# Substitutions in a nanobody directed at a TfoX/Sxy family protein

Target, a TfoX/Sxy family protein from Actinomycetes: MELLDRVRTLLPDAEEKRMFGGVSFMVEGAMAVAVGPDGLMVRVDRAERESLLDRPGVAEQRMGERVMGGWVRVDAGALAEDAVLREWVGRVVA

Starting nanobody, numbered sequentially rather than by an antibody scheme: QVQLQESGGGLVQAGGSLRLSCAASGNIDDILILGWYRQAPGKEREFVAAISVNGDTAYADSVKGRFTISRDNAKNTVYLQMNSLKPEDTAVYYCASLLVRYWGQGTQVTVSS

The two are predicted to dock like this:
């Protein structure tokens, strides 16, 4: 199953918006996660961001040269297990 | 902390035009994608348009071809040019940061028949 469909299963009520080369899942009018070609963009607590970036398959999310603070990118390979994907998606709904 | 200040709403005849502005300030990382939502009485708030700091845009189908979003990065100000206005465009228009859950106070747009 493609990552997009897996996220749809976890966020069945979120509005989807095709934006900027990917699909953004909106919660209360703001992007919560976005699915792109290389993985998942996830909104995170800024206080946790540095420790999360130390995890394998987690990197800074950028828009051009600008770092998107409060976000990380999780490589699709790191999301192969459903429990891992559920953990990442659960952060934005908690 | 993000701050969003809308202006430019008002009363206009059907077929007319208005230009909304939104001045944004705060952490630059939180204002990389700005946009507009609108809410008519008794309806759910709906997405209208968004623009990234790189100039990429997205529009709701209901406004494509009539509304144009633009951005002045030097001023961190976003504009919504609304042409060929219809009574169904009547709503409170909210400037929003799409990267955080933050909204301005809104500006009323009223389109009379």
């Amino acid at each position: 199953m493609e990552l997009l469909d897996r996220v749809r299963t976890l966020l069945p009520d979120a509005e989807e918006k095709r934006m900027f080369g990917g699909v953004s899942f909106m919660v209360e009018g703001a992007m919560a996660v976005a699915v792109g070609p290389d993985g998942l963009m996830v909104r995170v607590d800024r206080a946790e961001r540095e420790s999360l970036l130390d995890r394998p398959g987690v990197a800074e999310q950028r828009m051009g040269e600008r770092v998107m603070g409060g976000w990380v990118r999780v490589d699709a390979g790191a999301l192969a297990e459903d429990a891992v994907l559920r953990e990442w998606v659960g952060r934005v709904v908690a | 902390q993000v701050q969003l200040q809308e202006s430019g709403g008002g009363l206009v005849q059907a077929g007319g035009s208005l230009r909304l502005s939104c001045a944004a300030s705060g952490n630059i990382d939180d204002i990389l994608i700005l946009g507009w939502y609108r809410q008519a009485p008794g309806k759910e708030r709906e997405f209208v348009a968004a623009i990234s700091v790189n100039g990429d845009t997205a529009y709701a189908d209901s406004v494509k071809g009539r509304f144009t979003i633009s951005r002045d990065n030097a001023k961190n100000t976003v504009y919504l040019q609304m042409n060929s206005l219809k009574p169904e465009d009547t709503a409170v228009y909210y400037c929003a940061s799409l990267l955080v859950r933050y909204w301005g106070q809104g500006t009323q747009v009223t389109v009379s028949s």

Every structure and outcome below was computed by a prediction model, and none was measured in a laboratory.

## 1. A58S

Once A58S was made, the predicted interaction with the target was essentially unchanged, and the starting design remained the incumbent. In CDR2, A58 had rested against target M19. Serine kept that contact and added a hydrogen bond to the backbone of target R18, which brought no evident benefit.

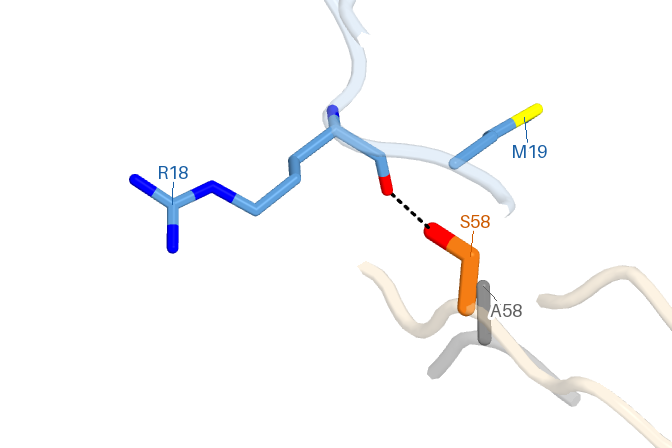
A58S beside target R18 and M19, with the old side chain gray, the new one orange and target residues blue. In every panel, a dashed line is a polar contact in that particular model; some don't hold up in repeat predictions, and the text doesn't count them.

## 2. N54V

Per the model, N54V probably enhanced recognition of the target, and this mutant became the incumbent. N54 in CDR2 had only grazed target M63 and G64, whereas valine packed against M63. A small nonpolar side chain presumably suited the methionine better than a polar amide did.

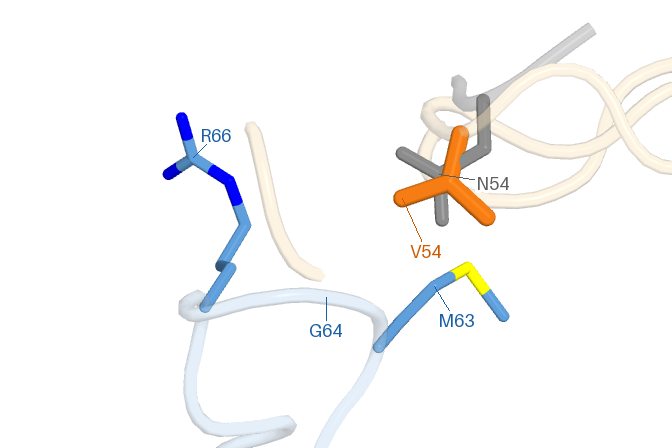
N54V near target M63, G64 and R66.

## 3. V100T and R101G

The V100T/R101G mutant was expected to bind more tightly than the incumbent and replaced it. In CDR3, R101 had formed a salt bridge with target E28 but also lay near the positively charged target R43. Glycine gave up both interactions and merely brushed target G29 and A30, while binder position 100 stayed marginal. Relief of charge repulsion may have outweighed the lost salt bridge, although neither substitution was tested alone.

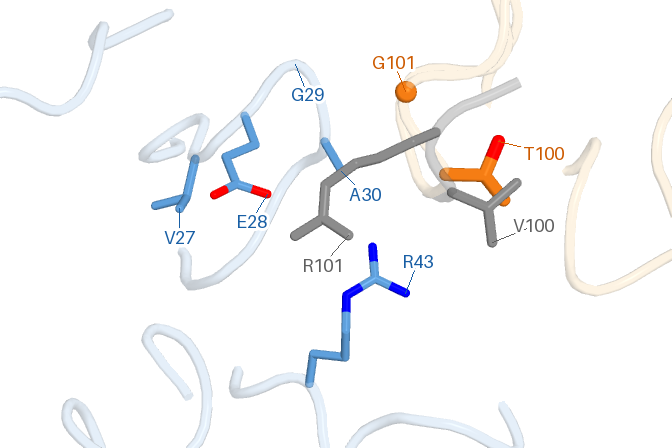
R101G and V100T with target E28, G29, A30 and R43.

## 4. D30Q, L98G and G101F

The D30Q/L98G/G101F mutant was predicted to bind far less strongly and was dropped. L98 had packed against target M19 and shared a backbone hydrogen bond with target M31, while binder D30 and G101 had been peripheral. The mutant could not be placed reliably, so its contacts were unknown. Removing the leucine side chain and crowding position 101 were both plausible causes.

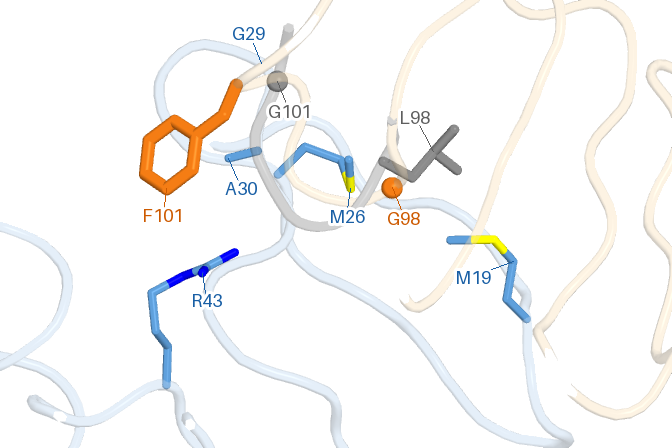
L98G and G101F laid onto the incumbent's pose, near target M19, M26, G29 and A30.

## 5. D29R, V54E and G101D

With D29R, V54E and G101D, the modelled nanobody bound much less readily, and the incumbent stood. No dependable binding geometry emerged. D29 had formed a salt bridge with target R46, which arginine would likely repel. The other substitutions put charge where V54 had met target M63 and where G101 had skimmed target G29 and A30, so any of them could have contributed.

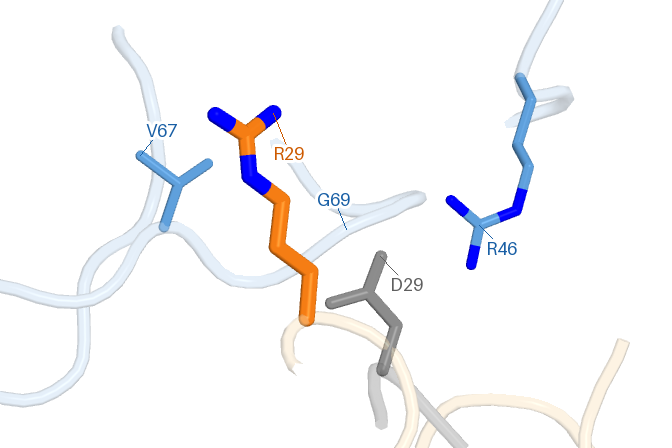
D29R with target R46, V67 and G69.

## 6. I28E, D29E and A58S

The I28E/D29E/A58S mutant was predicted to bind more avidly than the incumbent, and all three substitutions were carried forward. In CDR1, binder E28 retained isoleucine's packing against target R66 and added a salt bridge to it. Binder E29 kept the salt bridge with target R46, and also packed against target M68 and hydrogen-bonded to target W71 and the backbone of G69 and G70. S58 again engaged target R18 and M19, and binder V53 gained contact with target R66.

Because A58S alone had been neutral earlier, the glutamates were the likelier source of the gain, perhaps through added charge at 28 and longer reach at 29.

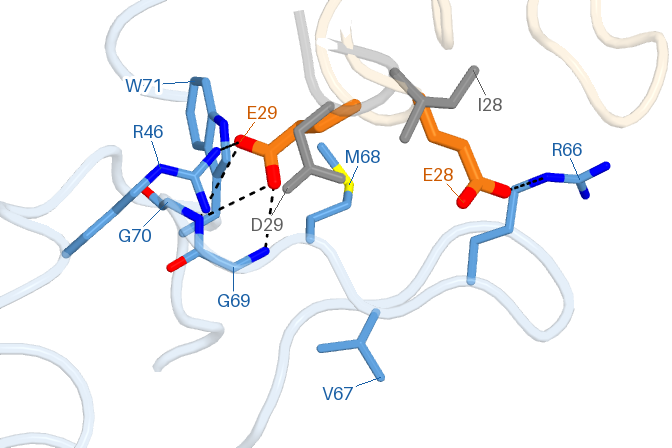
D29E and I28E with target R46, R66, M68, G69, G70 and W71.

## 7. I33M and L98I

Once I33M and L98I were introduced, the computed interaction was weakened, and neither was kept. M33 still touched target F20 and M63, and I98 preserved leucine's contacts with target M19 and M31. Elsewhere, binder E29 lost its hydrogen bond to target W71, and S58 exchanged its contacts with target R18 and M19 for a hydrogen bond to the F20 backbone. The altered side-chain shapes may have shifted how the nanobody sat.

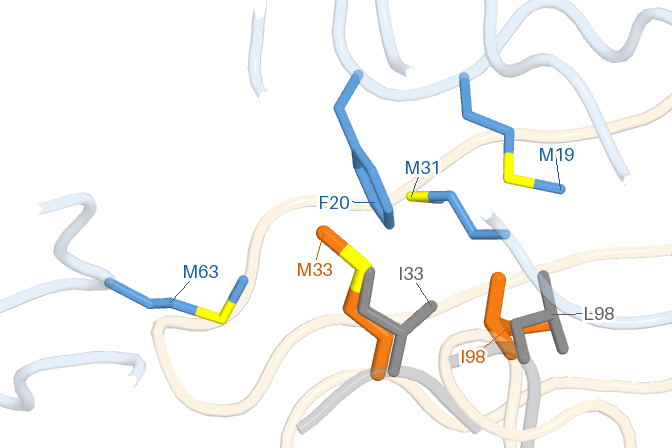
L98I and I33M among target M19, F20, M31 and M63.

## 8. E28S, L98S and G101V

According to the model, E28S, L98S and G101V together probably impaired recognition severely, so the incumbent was retained. The complex was too uncertain for new contacts to be read. Serine could not reproduce the salt bridge from binder E28 to target R66, and offered target M19 little of the nonpolar surface of L98. Valine also added bulk at 101, and these effects could not be separated.

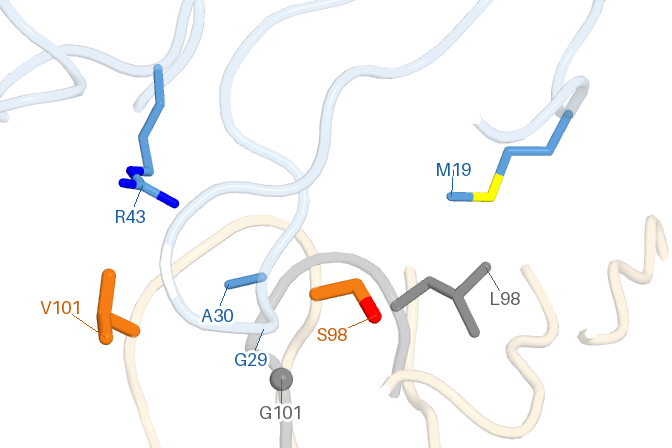
L98S and G101V near target M19, G29, A30 and R43.

## 9. V54P and T57D

The V54P/T57D mutant was expected to bind far more weakly and was discarded. P54 kept valine's contact with target M63 and added G64, while D57, like threonine, scarcely reached target F20. Binder V53, however, lost its packing against target M63. Proline may have distorted CDR2, but the modest contact changes did not account for so large a decline.

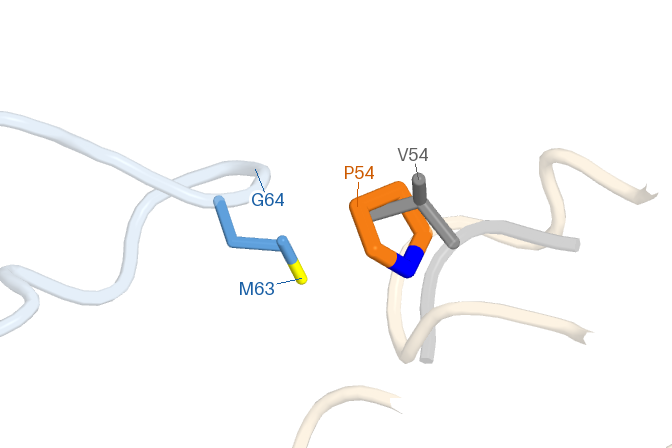
V54P beside target M63 and G64.

## 10. L32M and L98F

In the prediction, the L32M/L98F mutant probably bound about as strongly as the incumbent, which stayed in place. M32 added target R66 to leucine's contacts with M63 and M68, and F98 maintained the contacts with target M19 and M31. The hydrogen bond from binder S58 moved from the backbone of target R18 to that of F20. Position 98 thus appeared to tolerate another large hydrophobic residue.

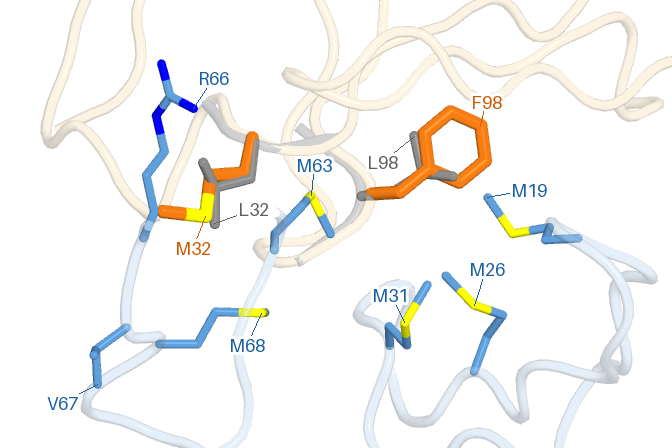
L98F and L32M with target M19, M31, M63, R66 and M68.

## 11. S52G

Carrying S52G, the nanobody was predicted to bind less readily, and the substitution was rejected. S52 in CDR2 had nestled against target F20 and M63, whereas glycine left only a faint contact with M63. Even this small side chain seemed to supply useful packing, and glycine may also have loosened the loop.

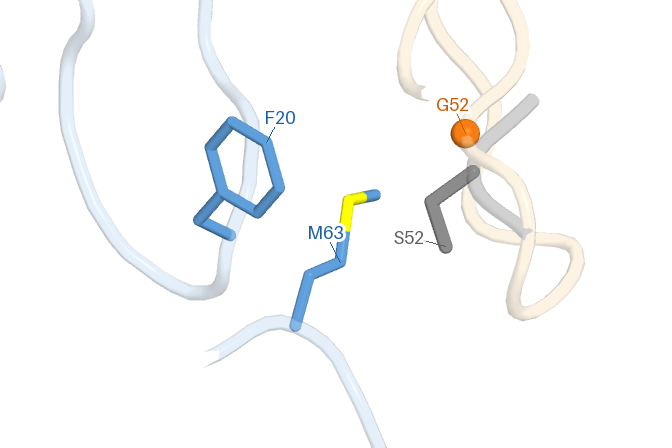
S52G next to target F20 and M63.

## 12. D56T, T57P and T100E

The D56T/T57P/T100E mutant was computed to bind far less avidly than the incumbent and was set aside. T56 still lay against target F20, while P57 lost threonine's slight contact there. Position 100, previously just touching target A30, now formed a salt bridge with target R46. Meanwhile binder E29 lost its contacts with target M68, G69 and W71. E100 may have displaced E29 by competing for the same arginine, though proline could also have disturbed CDR2.

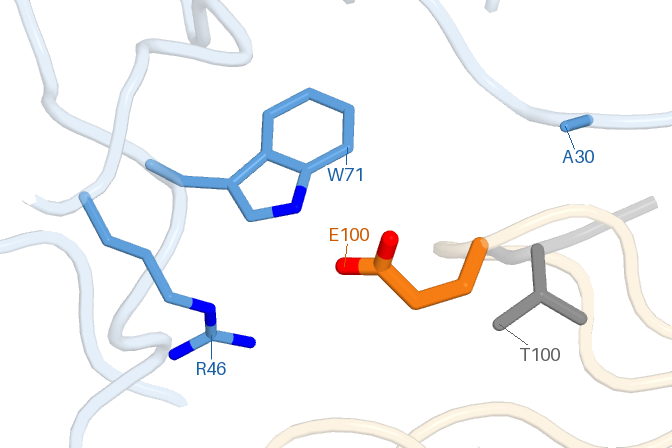
T100E with target A30, R46 and W71.

## 13. L32Y, V53I and D56E

After L32Y, V53I and D56E were made, the modelled interaction was roughly preserved, and the incumbent was unchanged. Y32 reached target R66 as well as M63 and M68, while I53 and E56 kept their predecessors' partners. Binder E28 lost its salt bridge to target R66, binder E29 traded its hydrogen bond with target W71 for packing, and binder S52 left target M63. Gains and losses may have cancelled.

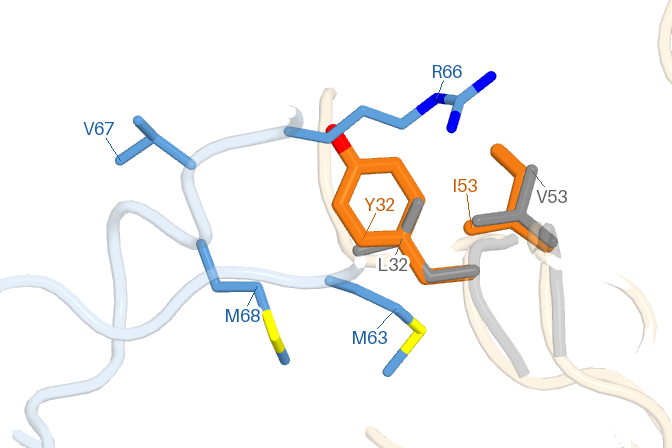
L32Y and V53I near target M63, R66 and M68.

## 14. G101Y

Per the model, G101Y probably impaired recognition greatly, and glycine was retained. G101 had hardly touched target G29 and A30. Tyrosine packed against target E28, and binder E29 gained packing with target G69, so the contacts alone did not explain the loss. Since the flexible arginine had been accommodated here, a rigid ring may have strained CDR3.

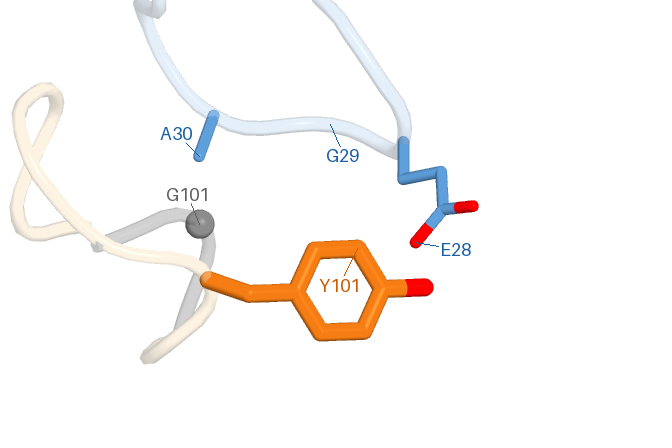
G101Y beside target E28, G29 and A30.

## 15. L99F

The L99F mutant was expected to bind much more weakly than the incumbent and was not adopted. L99 in CDR3 had sat against target M31, M68 and W71. Phenylalanine kept these partners and added target M41 and a backbone hydrogen bond to target R43, but binder E29 lost its hydrogen bond to target W71. The ring was possibly too large to fit without disturbing its neighbors.

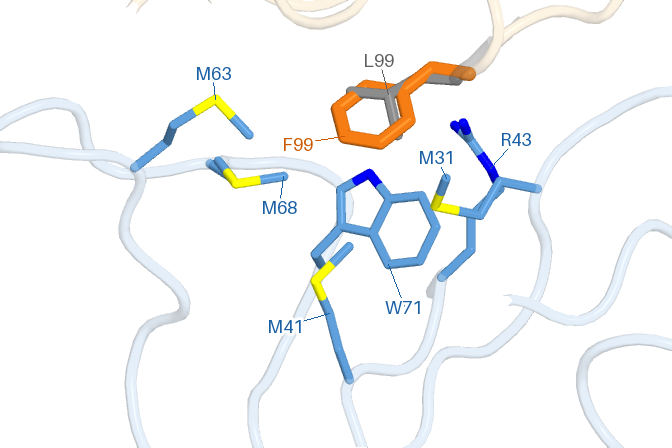
L99F among target M31, M41, R43, M68 and W71.

## 16. L32I and L98H

The L32I/L98H mutant was predicted to bind far less strongly, leaving the incumbent in place. L32 had contacted target M63 and M68, and L98 target M19 and M31, but the mutant had no trustworthy placement. Polar histidine may have suited the methionines poorly where phenylalanine had been tolerated, although a contribution from L32I could not be excluded.

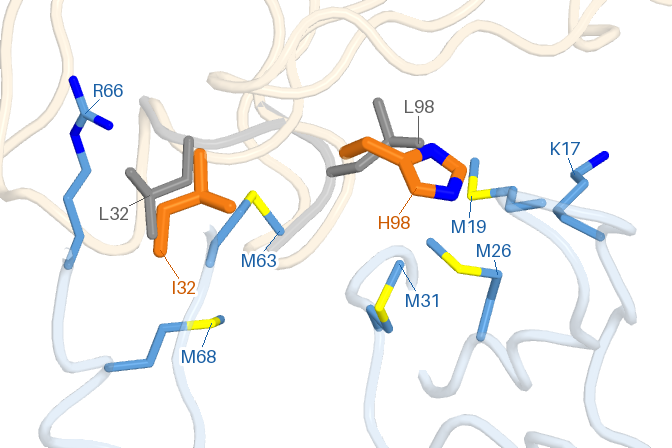
L32I and L98H laid onto the incumbent's pose, near target M19, M31, M63 and M68.

## 17. L32F

With L32F, the modelled nanobody bound about as before, and leucine was kept. Phenylalanine maintained packing with target M63 and M68 and extended to R66, as methionine and tyrosine had. This CDR1 site apparently had room for larger side chains but gained little from them.

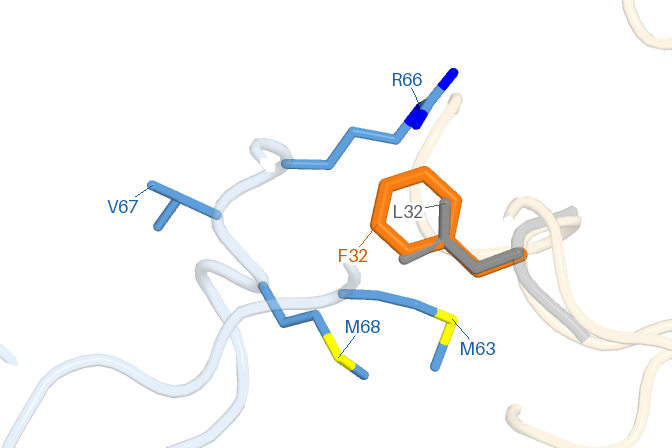
L32F with target M63, R66 and M68.

## Final design and target preferences

The best design was mutant 6, which carried I28E, D29E, N54V, A58S, V100T and R101G: QVQLQESGGGLVQAGGSLRLSCAASGNEEDILILGWYRQAPGKEREFVAAISVVGDTSYADSVKGRFTISRDNAKNTVYLQMNSLKPEDTAVYYCASLLTGYWGQGTQVTVSS

It was predicted to bind far better than the starting nanobody, with moderate confidence in the modelled interface.

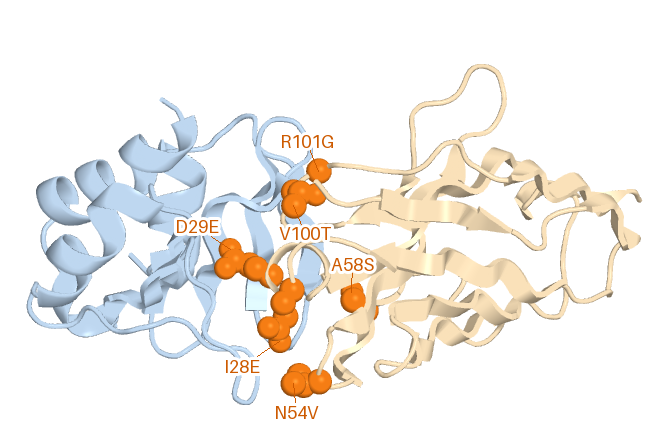
The final complex, with the target pale blue, the binder pale orange and side chains differing from the start as orange spheres.

The predictions favored nonpolar packing against the target's methionine-rich surface, together with acidic residues facing its arginines. In CDR1, glutamates at 28 and 29 paired with target R66 and R46, and I33 met target F20 and M63. Position 32 accepted leucine, methionine or an aromatic residue. In CDR2, serine at 52 and valine at 54 were preferred against target M63, each supported by a single substitution. In CDR3, the predictions favored leucine or phenylalanine at 98 against target M19, leucine at 99 against target M31, M68 and W71, and glycine at 101.

They disfavored glycine at binder position 52, phenylalanine at 99 and tyrosine at 101. Combined substitutions argued less directly against small or polar residues at 98, arginine at 29, glutamate at 100 and proline in CDR2. Added contacts were no guarantee of better predicted binding, particularly when those of binder E29 were lost in exchange.